Scientist: How does a small helical protein grip a site that mixes exposed strand backbone, nonpolar patches and charged side chains? The target is nicotinamide-nucleotide adenylyltransferase from the Patescibacteria group, and the design is a 74-residue minibinder.

The target sequence is: MYKNALFIGRFQPFHNGHLYILQKCLELAERVVILVAKAEAQGEENDPWGVSDRKRMVCEAIRQIGVEKRVTHIFSCPDYPSDKKWLSEVKKRVGAFDVVVSNNEWTLGVFRNAGYTVVESGLHNREELEGVKVRKLMREGKVQWRERVPREIVKLFDNNDIEMIRS

The starting binder, our initial reference, is: MEELLKVFGTEENLIRAAKILKKNGGDFDKAHKAAKEEKDEYLIDIIDNLKFHYDNGVFTDENREKILELAEKV

A model of the two together, with the target as the first chain:
Amino acid sequence: MYKNALFIGRFQPFHNGHLYILQKCLELAERVVILVAKAEAQGEENDPWGVSDRKRMVCEAIRQIGVEKRVTHIFSCPDYPSDKKWLSEVKKRVGAFDVVVSNNEWTLGVFRNAGYTVVESGLHNREELEGVKVRKLMREGKVQWRERVPREIVKLFDNNDIEMIRS
Amino acid sequence: MEELLKVFGTEENLIRAAKILKKNGGDFDKAHKAAKEEKDEYLIDIIDNLKFHYDNGVFTDENREKILELAEKV
């Protein structure tokens, strides 16, 4: 068992696919560090929620499955034009980790090329595709998005703690 | 020290947390507000992590006193 897993995602929004990956991290490692990627993005078609909202989603997902003591920290990192610069900024924030768990091909490639141990968590880019589907359902006003998102995060939208997206 | 590093990830993060908490009298809400006014997302993340662990009992008042002592040494 590894000591620390690194879980990187945009969480636009945090959906059940992300929850699955978080649980996989904790099957592989004693603890997990979570990085919210593309921290600067908000109010865009593919990145509607700002980093503060996304961190709140992450916290509620952690609380929902009761793993607070197994999460070391939650950090955010903006995108950079250079993979080398991005990796440097990530490492500065997250500290020590033994394995990267992801299904994002770019993320896996960056860490693999830098000599880190990586684990693919399911089919290539499946979590990104799930995010697209969730956002599409929300914009169409279809309630089915609620079945794809952790219940404590659905509550954030229902309580207007996080603004729902509309078409 | 090693226990605190698990919370902060790096010694640099621990020192940053110590300094902002000391500057704000060890008060998480004041430190958060200060970091937000500076628009320093990295510093905001550090404070949010401290608050998160404080609220769930991982980061204690004893740990806070140790961090404040560290800030005096730098």
């Amino acid at each position: 068992m590894y000591k620390n897993a690194l879980f990187i995602g945009r969480f636009q929004p945090f959906h059940n696919g992300h929850l699955y990956i978080l649980q996989k991290c904790l099957e592989l490692a004693e603890r997990v560090v979570i990085l919210v990627a593309k921290a600067e993005a908000q109010g865009e078609e593919n990145d509607p929620w700002g980093v503060s909202d996304r961190k709140r989603m992450v916290c509620e997902a952690i609380r929902q499955i009761g793993v607070e003591k197994r999460v070391t920290h939650i950090f955010s990192c903006p995108d950079y034009p250079s993979d080398k610069k991005w990796l440097s900024e990530v490492k500065k924030r997250v500290g020590a980790f033994d394995v990267v768990v992801s299904n994002n091909e770019w993320t896996l490639g960056v860490f693999r090329n830098a000599g880190y141990t990586v684990v693919e968590s399911g089919l290539h880019n499946r979590e990104e595709l799930e995010g697209v589907k969730v956002r599409k359902l929300m914009r169409e006003g279809k309630v089915q998005w609620r079945e794809r998102v952790p219940r404590e995060i659905v509550k954030l939208f229902d309580n207007n703690d996080i603004e729902m997206i509309r078409s | 020290m090693e226990e605190l590093l698990k919370v902060f990830g790096t010694e640099e993060n621990l020192i940053r947390a110590a300094k902002i908490l000391k500057k704000n009298g060890g008060d998480f809400d004041k430190a958060h507000k200060a970091a937000k006014e500076e628009k320093d997302e990295y510093l905001i993340d550090i404070i949010d992590n401290l608050k998160f662990h404080y609220d769930n009992g991982v980061f204690t008042d004893e740990n806070r006193e140790k961090i404040l002592e560290l800030a005096e040494k730098v």

Colleague: It has to cover nonpolar surface while finding partners for the polar groups it buries. The structures and the effect of each edit here are computed, not measured.

Scientist: Is Asn49Trp, in the binder's fourth helix, predicted to impair binding?

Colleague: Yes, predicted binding is impaired. Asn49 rests against target His73 and Ile74 and hydrogen-bonds to the Ile74 backbone. Tryptophan probably cannot mimic that compact amide, though this candidate cannot be placed reliably enough to tell.

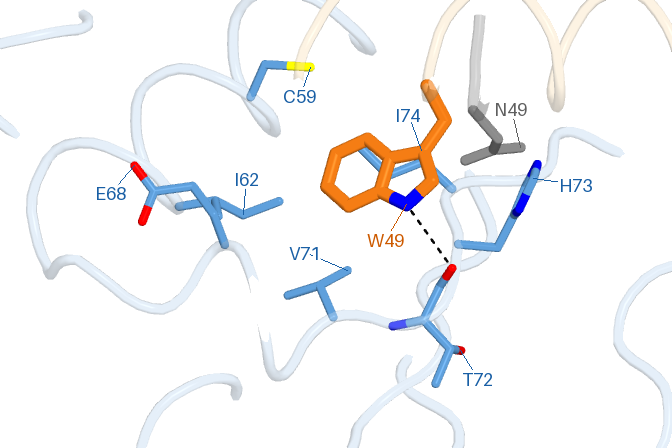
Asn49Trp, with the old side chain gray, the new one orange, and target residues, including His73 and Ile74, blue. Here and below, any dashes link polar atoms that lie close in one sampled model; only those that persist from model to model count as bonds in the text.

Scientist: What is your verdict on Asp45Ala, a turn away: a help, a hindrance or neither?

Colleague: A large hindrance to predicted binding. Asp45 forms a salt bridge with target Lys55, lies against Phe75 and hydrogen-bonds to Ser76, including its backbone. A methyl group cannot supply those polar links, which may be why no dependable binding arrangement emerges.

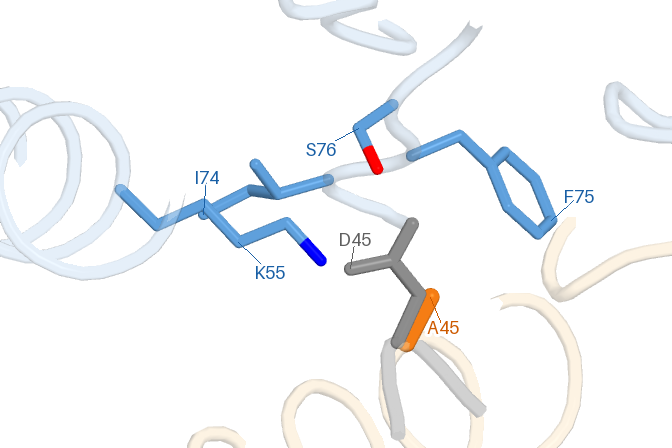
Asp45Ala beside target Lys55, Phe75 and Ser76.

Scientist: Does Tyr42Ile, in the same helix, strengthen modelled binding?

Colleague: Yes, it does. Tyrosine contacts target Phe75 and Arg93, while isoleucine keeps only Arg93, and binder Phe52 now reaches target Arg63. The smaller side chain may let the helix settle more comfortably. This candidate becomes the reference.

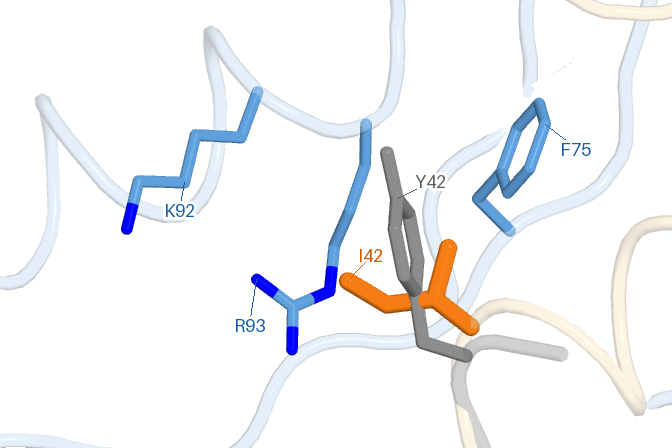
Tyr42Ile near target Phe75, Lys92 and Arg93.

Scientist: Do Lys6Thr and Val7Phe, in the first helix, impair predicted binding?

Colleague: No, they improve it, and both carry forward. Threonine removes a positive charge near target Arg31, keeps a backbone hydrogen bond to His73 and meets Thr72. Phenylalanine loses valine's backbone bond to His73 and only grazes Thr72 and His73. Relief of repulsion is plausible, but the edits' contributions cannot be separated.

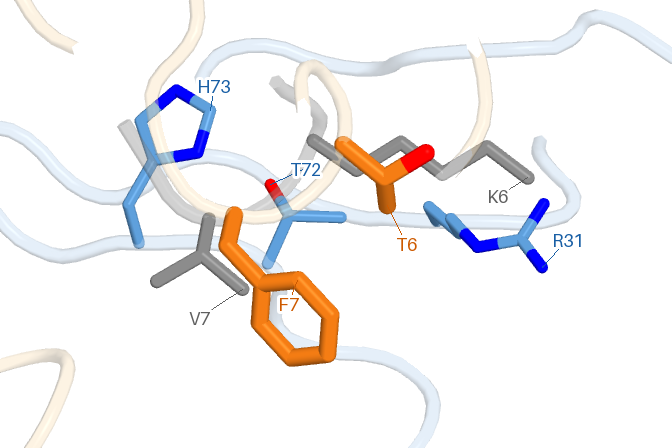
Lys6Thr and Val7Phe with target Arg31, Thr72 and His73.

Scientist: Are Phe7Arg and Phe52Tyr together a help or a hindrance?

Colleague: A hindrance, by prediction. Arg7 hydrogen-bonds to the target's Lys69 backbone but brings positive charge near Arg31. In the fourth helix, Phe52 touches target Cys59, Ile62, Arg63 and Glu68, whereas tyrosine keeps only Cys59 and Glu68. Binder Asn13 also loses its bond to the target's Arg93 backbone. Either repulsion or a poorly accommodated hydroxyl could be responsible.

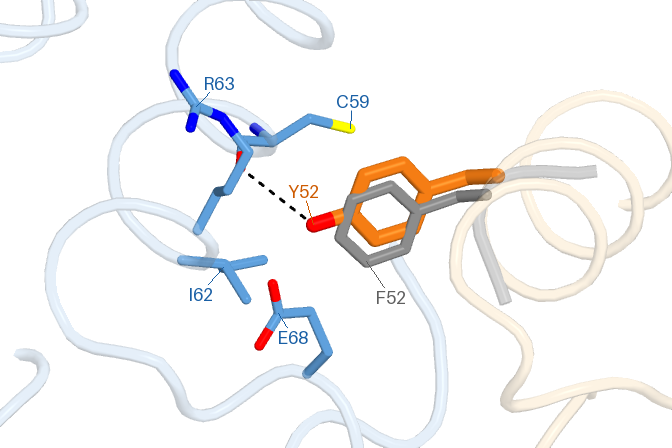
Phe52Tyr among target Cys59, Ile62, Arg63 and Glu68.

Scientist: Do Phe8Arg, in the first helix, and Ile42Ala strengthen binding?

Colleague: No, predicted binding gets much weaker. Position 8 skims the target with either side chain, while Ala42 gives up the contact with target Arg93. Binder Thr6, Asn13 and His53 lose hydrogen bonds, although Asn49 and His53 gain new ones. Lost packing and an arginine without a charge partner may both contribute.

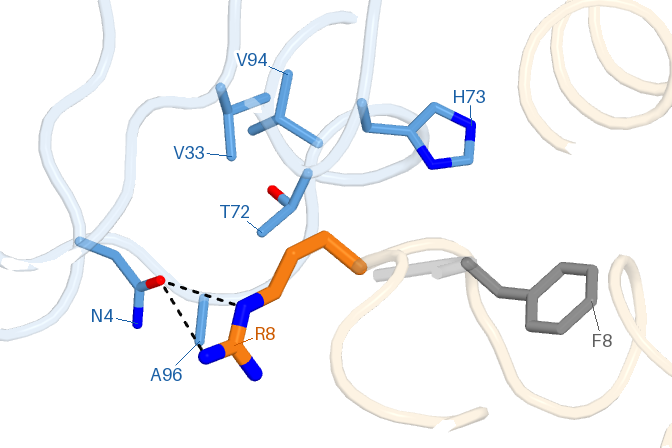
Phe8Arg near target Thr72, His73, Val94 and Ala96.

Scientist: Does Phe8Ala with His53Ala, in the fourth helix, impair binding?

Colleague: No, predicted binding improves greatly, making this the reference. Ala8, like phenylalanine, only brushes the target. Ala53 loses histidine's hydrogen bonds to the backbone of target Val71 and Thr72. Meanwhile, binder Phe7 settles against Thr72, Thr6 shifts its backbone bond from target His73 to Thr72, and binder Asn13 switches from the target's Arg93 backbone to that of Lys92. Less bulk may allow better seating, even though binder Ile46 leaves target Phe75, but neither edit earns the credit alone.

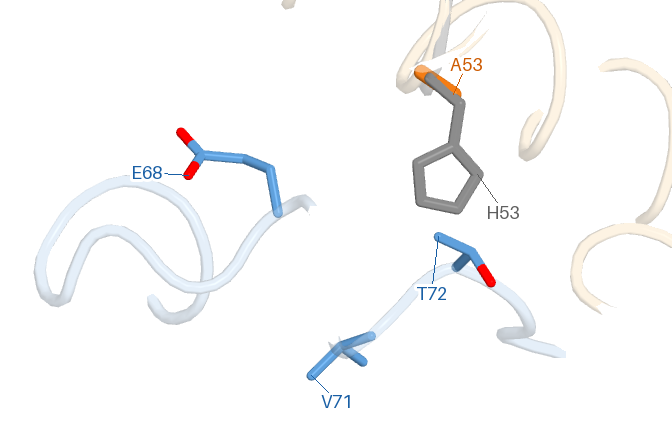
His53Ala beside target Glu68, Val71 and Thr72.

Scientist: How do you judge Thr6Gln with Phe7Trp?

Colleague: As a hindrance to modelled binding. Gln6 keeps threonine's contacts and adds hydrogen bonds to target Arg31 and His73. Trp7 stays against Thr72 and adds a backbone bond to His73, while binder Asn49 loses its own bond to that histidine. With these gains, the contacts do not readily explain the decline.

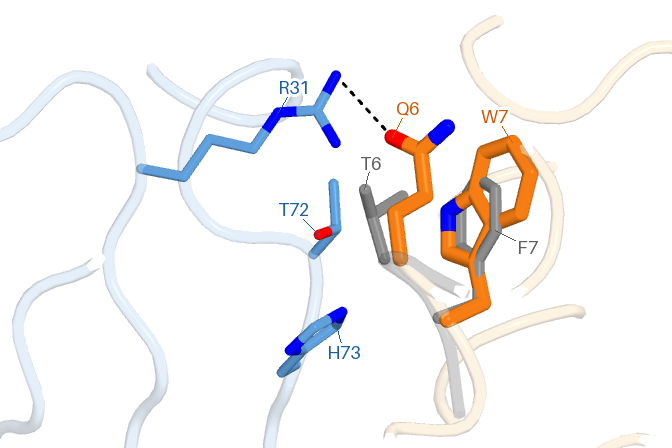
Thr6Gln and Phe7Trp with target Arg31, Thr72 and His73.

Scientist: Do Asn13Ser, in the second helix, and Asn56Ser, in the fourth, strengthen binding?

Colleague: No, it is expected to weaken. Ser13 loses the hydrogen bond to the target's Lys92 backbone, perhaps because serine is too short. Ser56 still contacts target Glu68 as asparagine does, though it may share the cost.

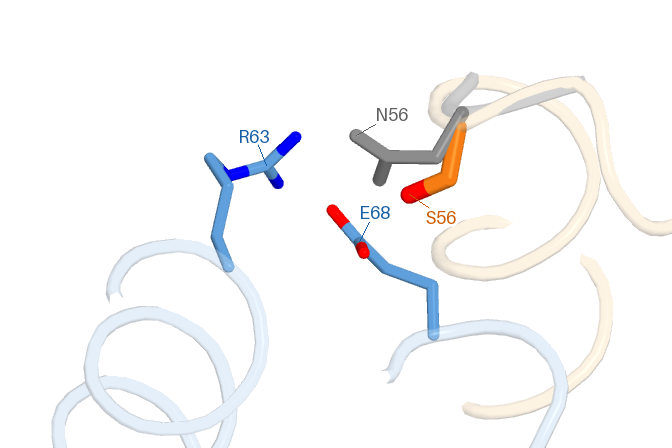
Asn56Ser near target Arg63 and Glu68.

Scientist: Does Phe7His alone impair binding?

Colleague: Yes, computed binding suffers. Both rings lie against target Thr72, so the contacts offer no clear explanation. The more polar histidine may be a poorer partner for threonine's methyl group.

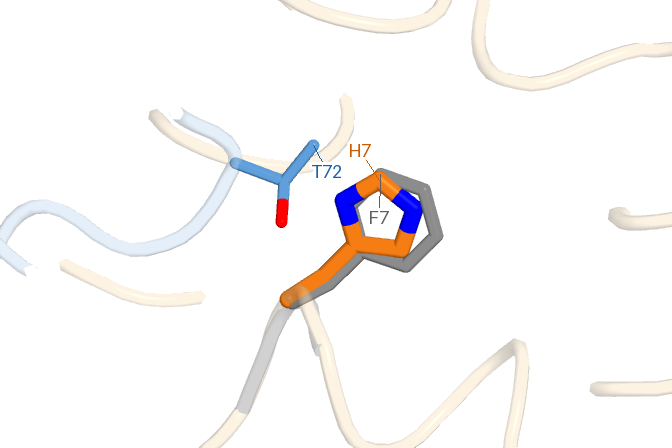
Phe7His beside target Thr72.

Scientist: Is Asp45Trp a help, a hindrance or neither?

Colleague: A severe hindrance to predicted binding. The carboxylate that links to target Lys55 and Ser76 is gone, and the candidate's placement is uncertain. Since small alanine and bulky tryptophan both fare badly, aspartate's charge and hydrogen bonding are probably what matter.

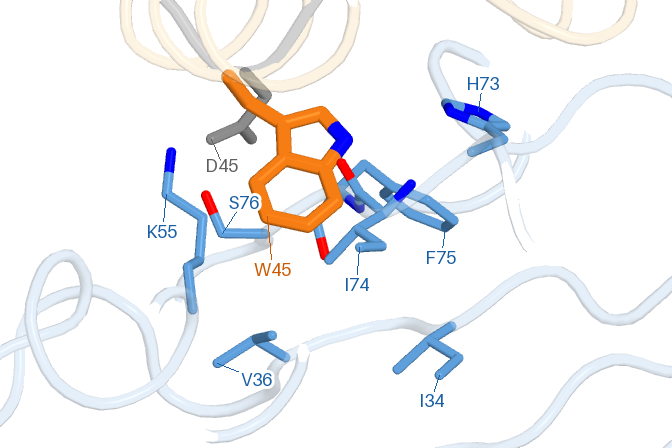
Asp45Trp laid onto the reference's pose, near target Lys55, Phe75 and Ser76.

Scientist: Do Gly9Asn, in the loop after the first helix, and Phe52Leu strengthen binding?

Colleague: No, modelled binding falls sharply. Where glycine makes only glancing contact, Asn9 hydrogen-bonds to the backbone of target Lys92 and Arg93. Leu52, however, loses the ring's packing against target Cys59, Ile62 and Glu68, merely brushing Cys59 and Ile74. Binder Thr6 and Phe7 also lose their hold on target Thr72. Leucine may underfill its site, or the loop may need glycine's flexibility.

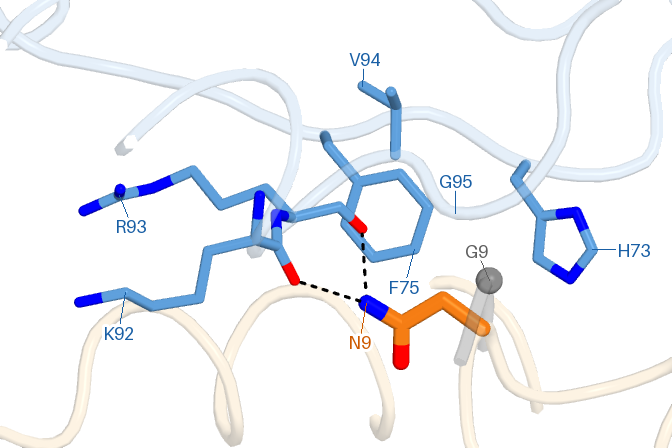
Gly9Asn near target Lys92, Arg93 and Val94.

Scientist: Does Phe7Leu with Val58Tyr, in the loop after the fourth helix, impair binding?

Colleague: Yes, greatly, in the prediction. Leu7 still meets target Thr72, and Tyr58 keeps valine's partners, target Glu68 and Lys69. Binder Thr6 moves its backbone bond to target His73, and binder Asn49 loses its bond there. The altered shapes may shift the binder, but the contacts explain little of so large a drop.

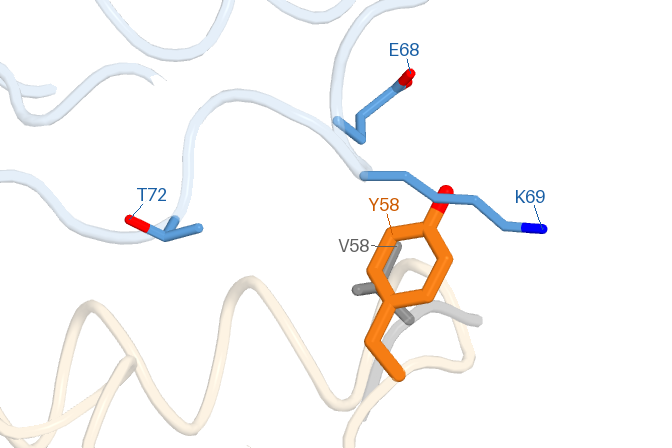
Val58Tyr with target Glu68, Lys69 and Thr72.

Scientist: What is your verdict on Asn56Tyr with Val58Lys?

Colleague: A major hindrance to expected binding. Tyr56 stays against target Glu68, but Lys58 trades valine's packing on Glu68 and Lys69 for faint contact, with no salt bridge. Binder Thr6 and Phe7 lose their Thr72 contacts, and Asn49 its bond to target His73. A compact nonpolar side chain may suit position 58 better, though this pair does not isolate it.

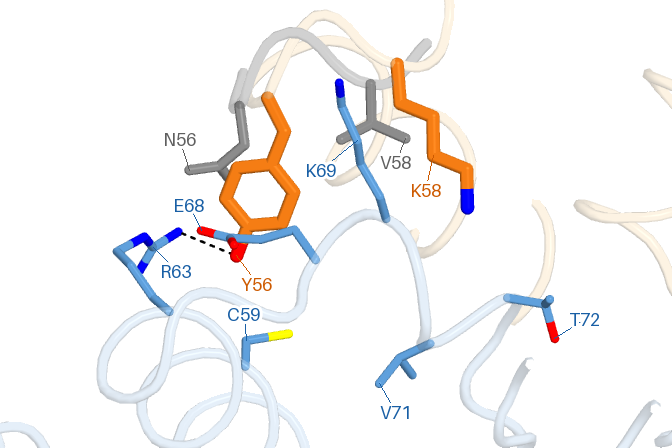
Asn56Tyr and Val58Lys near target Glu68, Lys69 and Thr72.

Scientist: Do Ile44Thr and Asn49Gly, both in the fourth helix, strengthen binding?

Colleague: No, predicted binding is far weaker. Ile44 hardly reaches target Lys55, and threonine makes no lasting contact. Gly49 loses the amide's hydrogen bonds to target His73 and the Ile74 backbone, and binder Thr6 and Phe7 again let go of Thr72. The missing amide is a plausible cause, though both new residues also tend to destabilize helices.

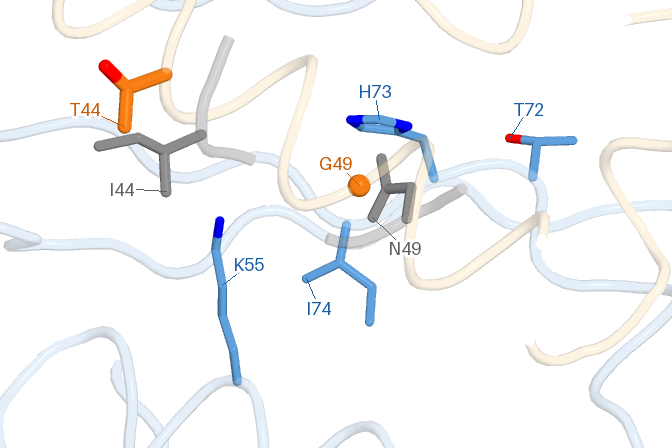
Ile44Thr and Asn49Gly with target Lys55, His73 and Ile74.

Scientist: Which candidate is best overall?

Colleague: The one carrying Lys6Thr, Val7Phe, Phe8Ala, Tyr42Ile and His53Ala. It is predicted to bind far better than the start, with a confidently modelled interface.

Its sequence is: MEELLTFAGTEENLIRAAKILKKNGGDFDKAHKAAKEEKDEILIDIIDNLKFAYDNGVFTDENREKILELAEKV

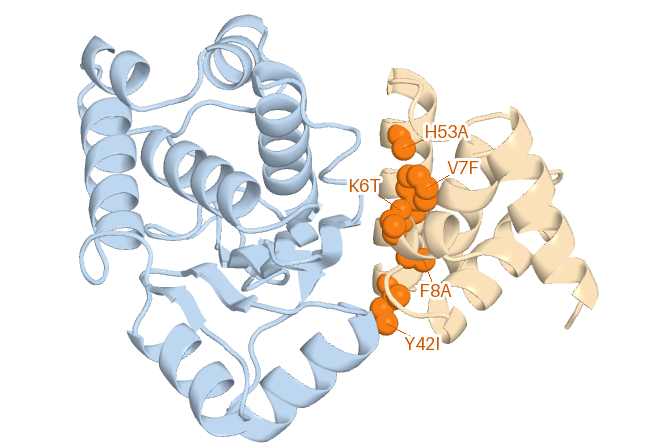
The final complex, with the target pale blue, the binder pale orange, and side chains that differ from the start as orange spheres.

Scientist: What does this target want from a binder?

Colleague: The predictions favor short polar side chains along the target's strand: binder Asp45 for target Lys55 and Ser76, and binder Asn49 for target His73 and the Ile74 backbone. Binder Asp48 also pairs with Lys55, though no candidate varies it. Single edits also favor isoleucine over tyrosine at binder position 42, against target Arg93, and phenylalanine over histidine at position 7, against target Thr72.

Paired edits give less certain support to the binder's neutral Thr6 beside target Arg31, its Phe52 over target Cys59 and Ile62, its Asn13 reaching the target's Lys92 backbone, and its Asn56 and compact Val58 beside target Glu68. They also favor small residues at binder positions 8, 9 and 53. The predictions argue against positive charge near target Arg31, against replacing binder Asp45 or Asn49 with very small or bulky residues, and against assuming that extra hydrogen bonds mean a better fit.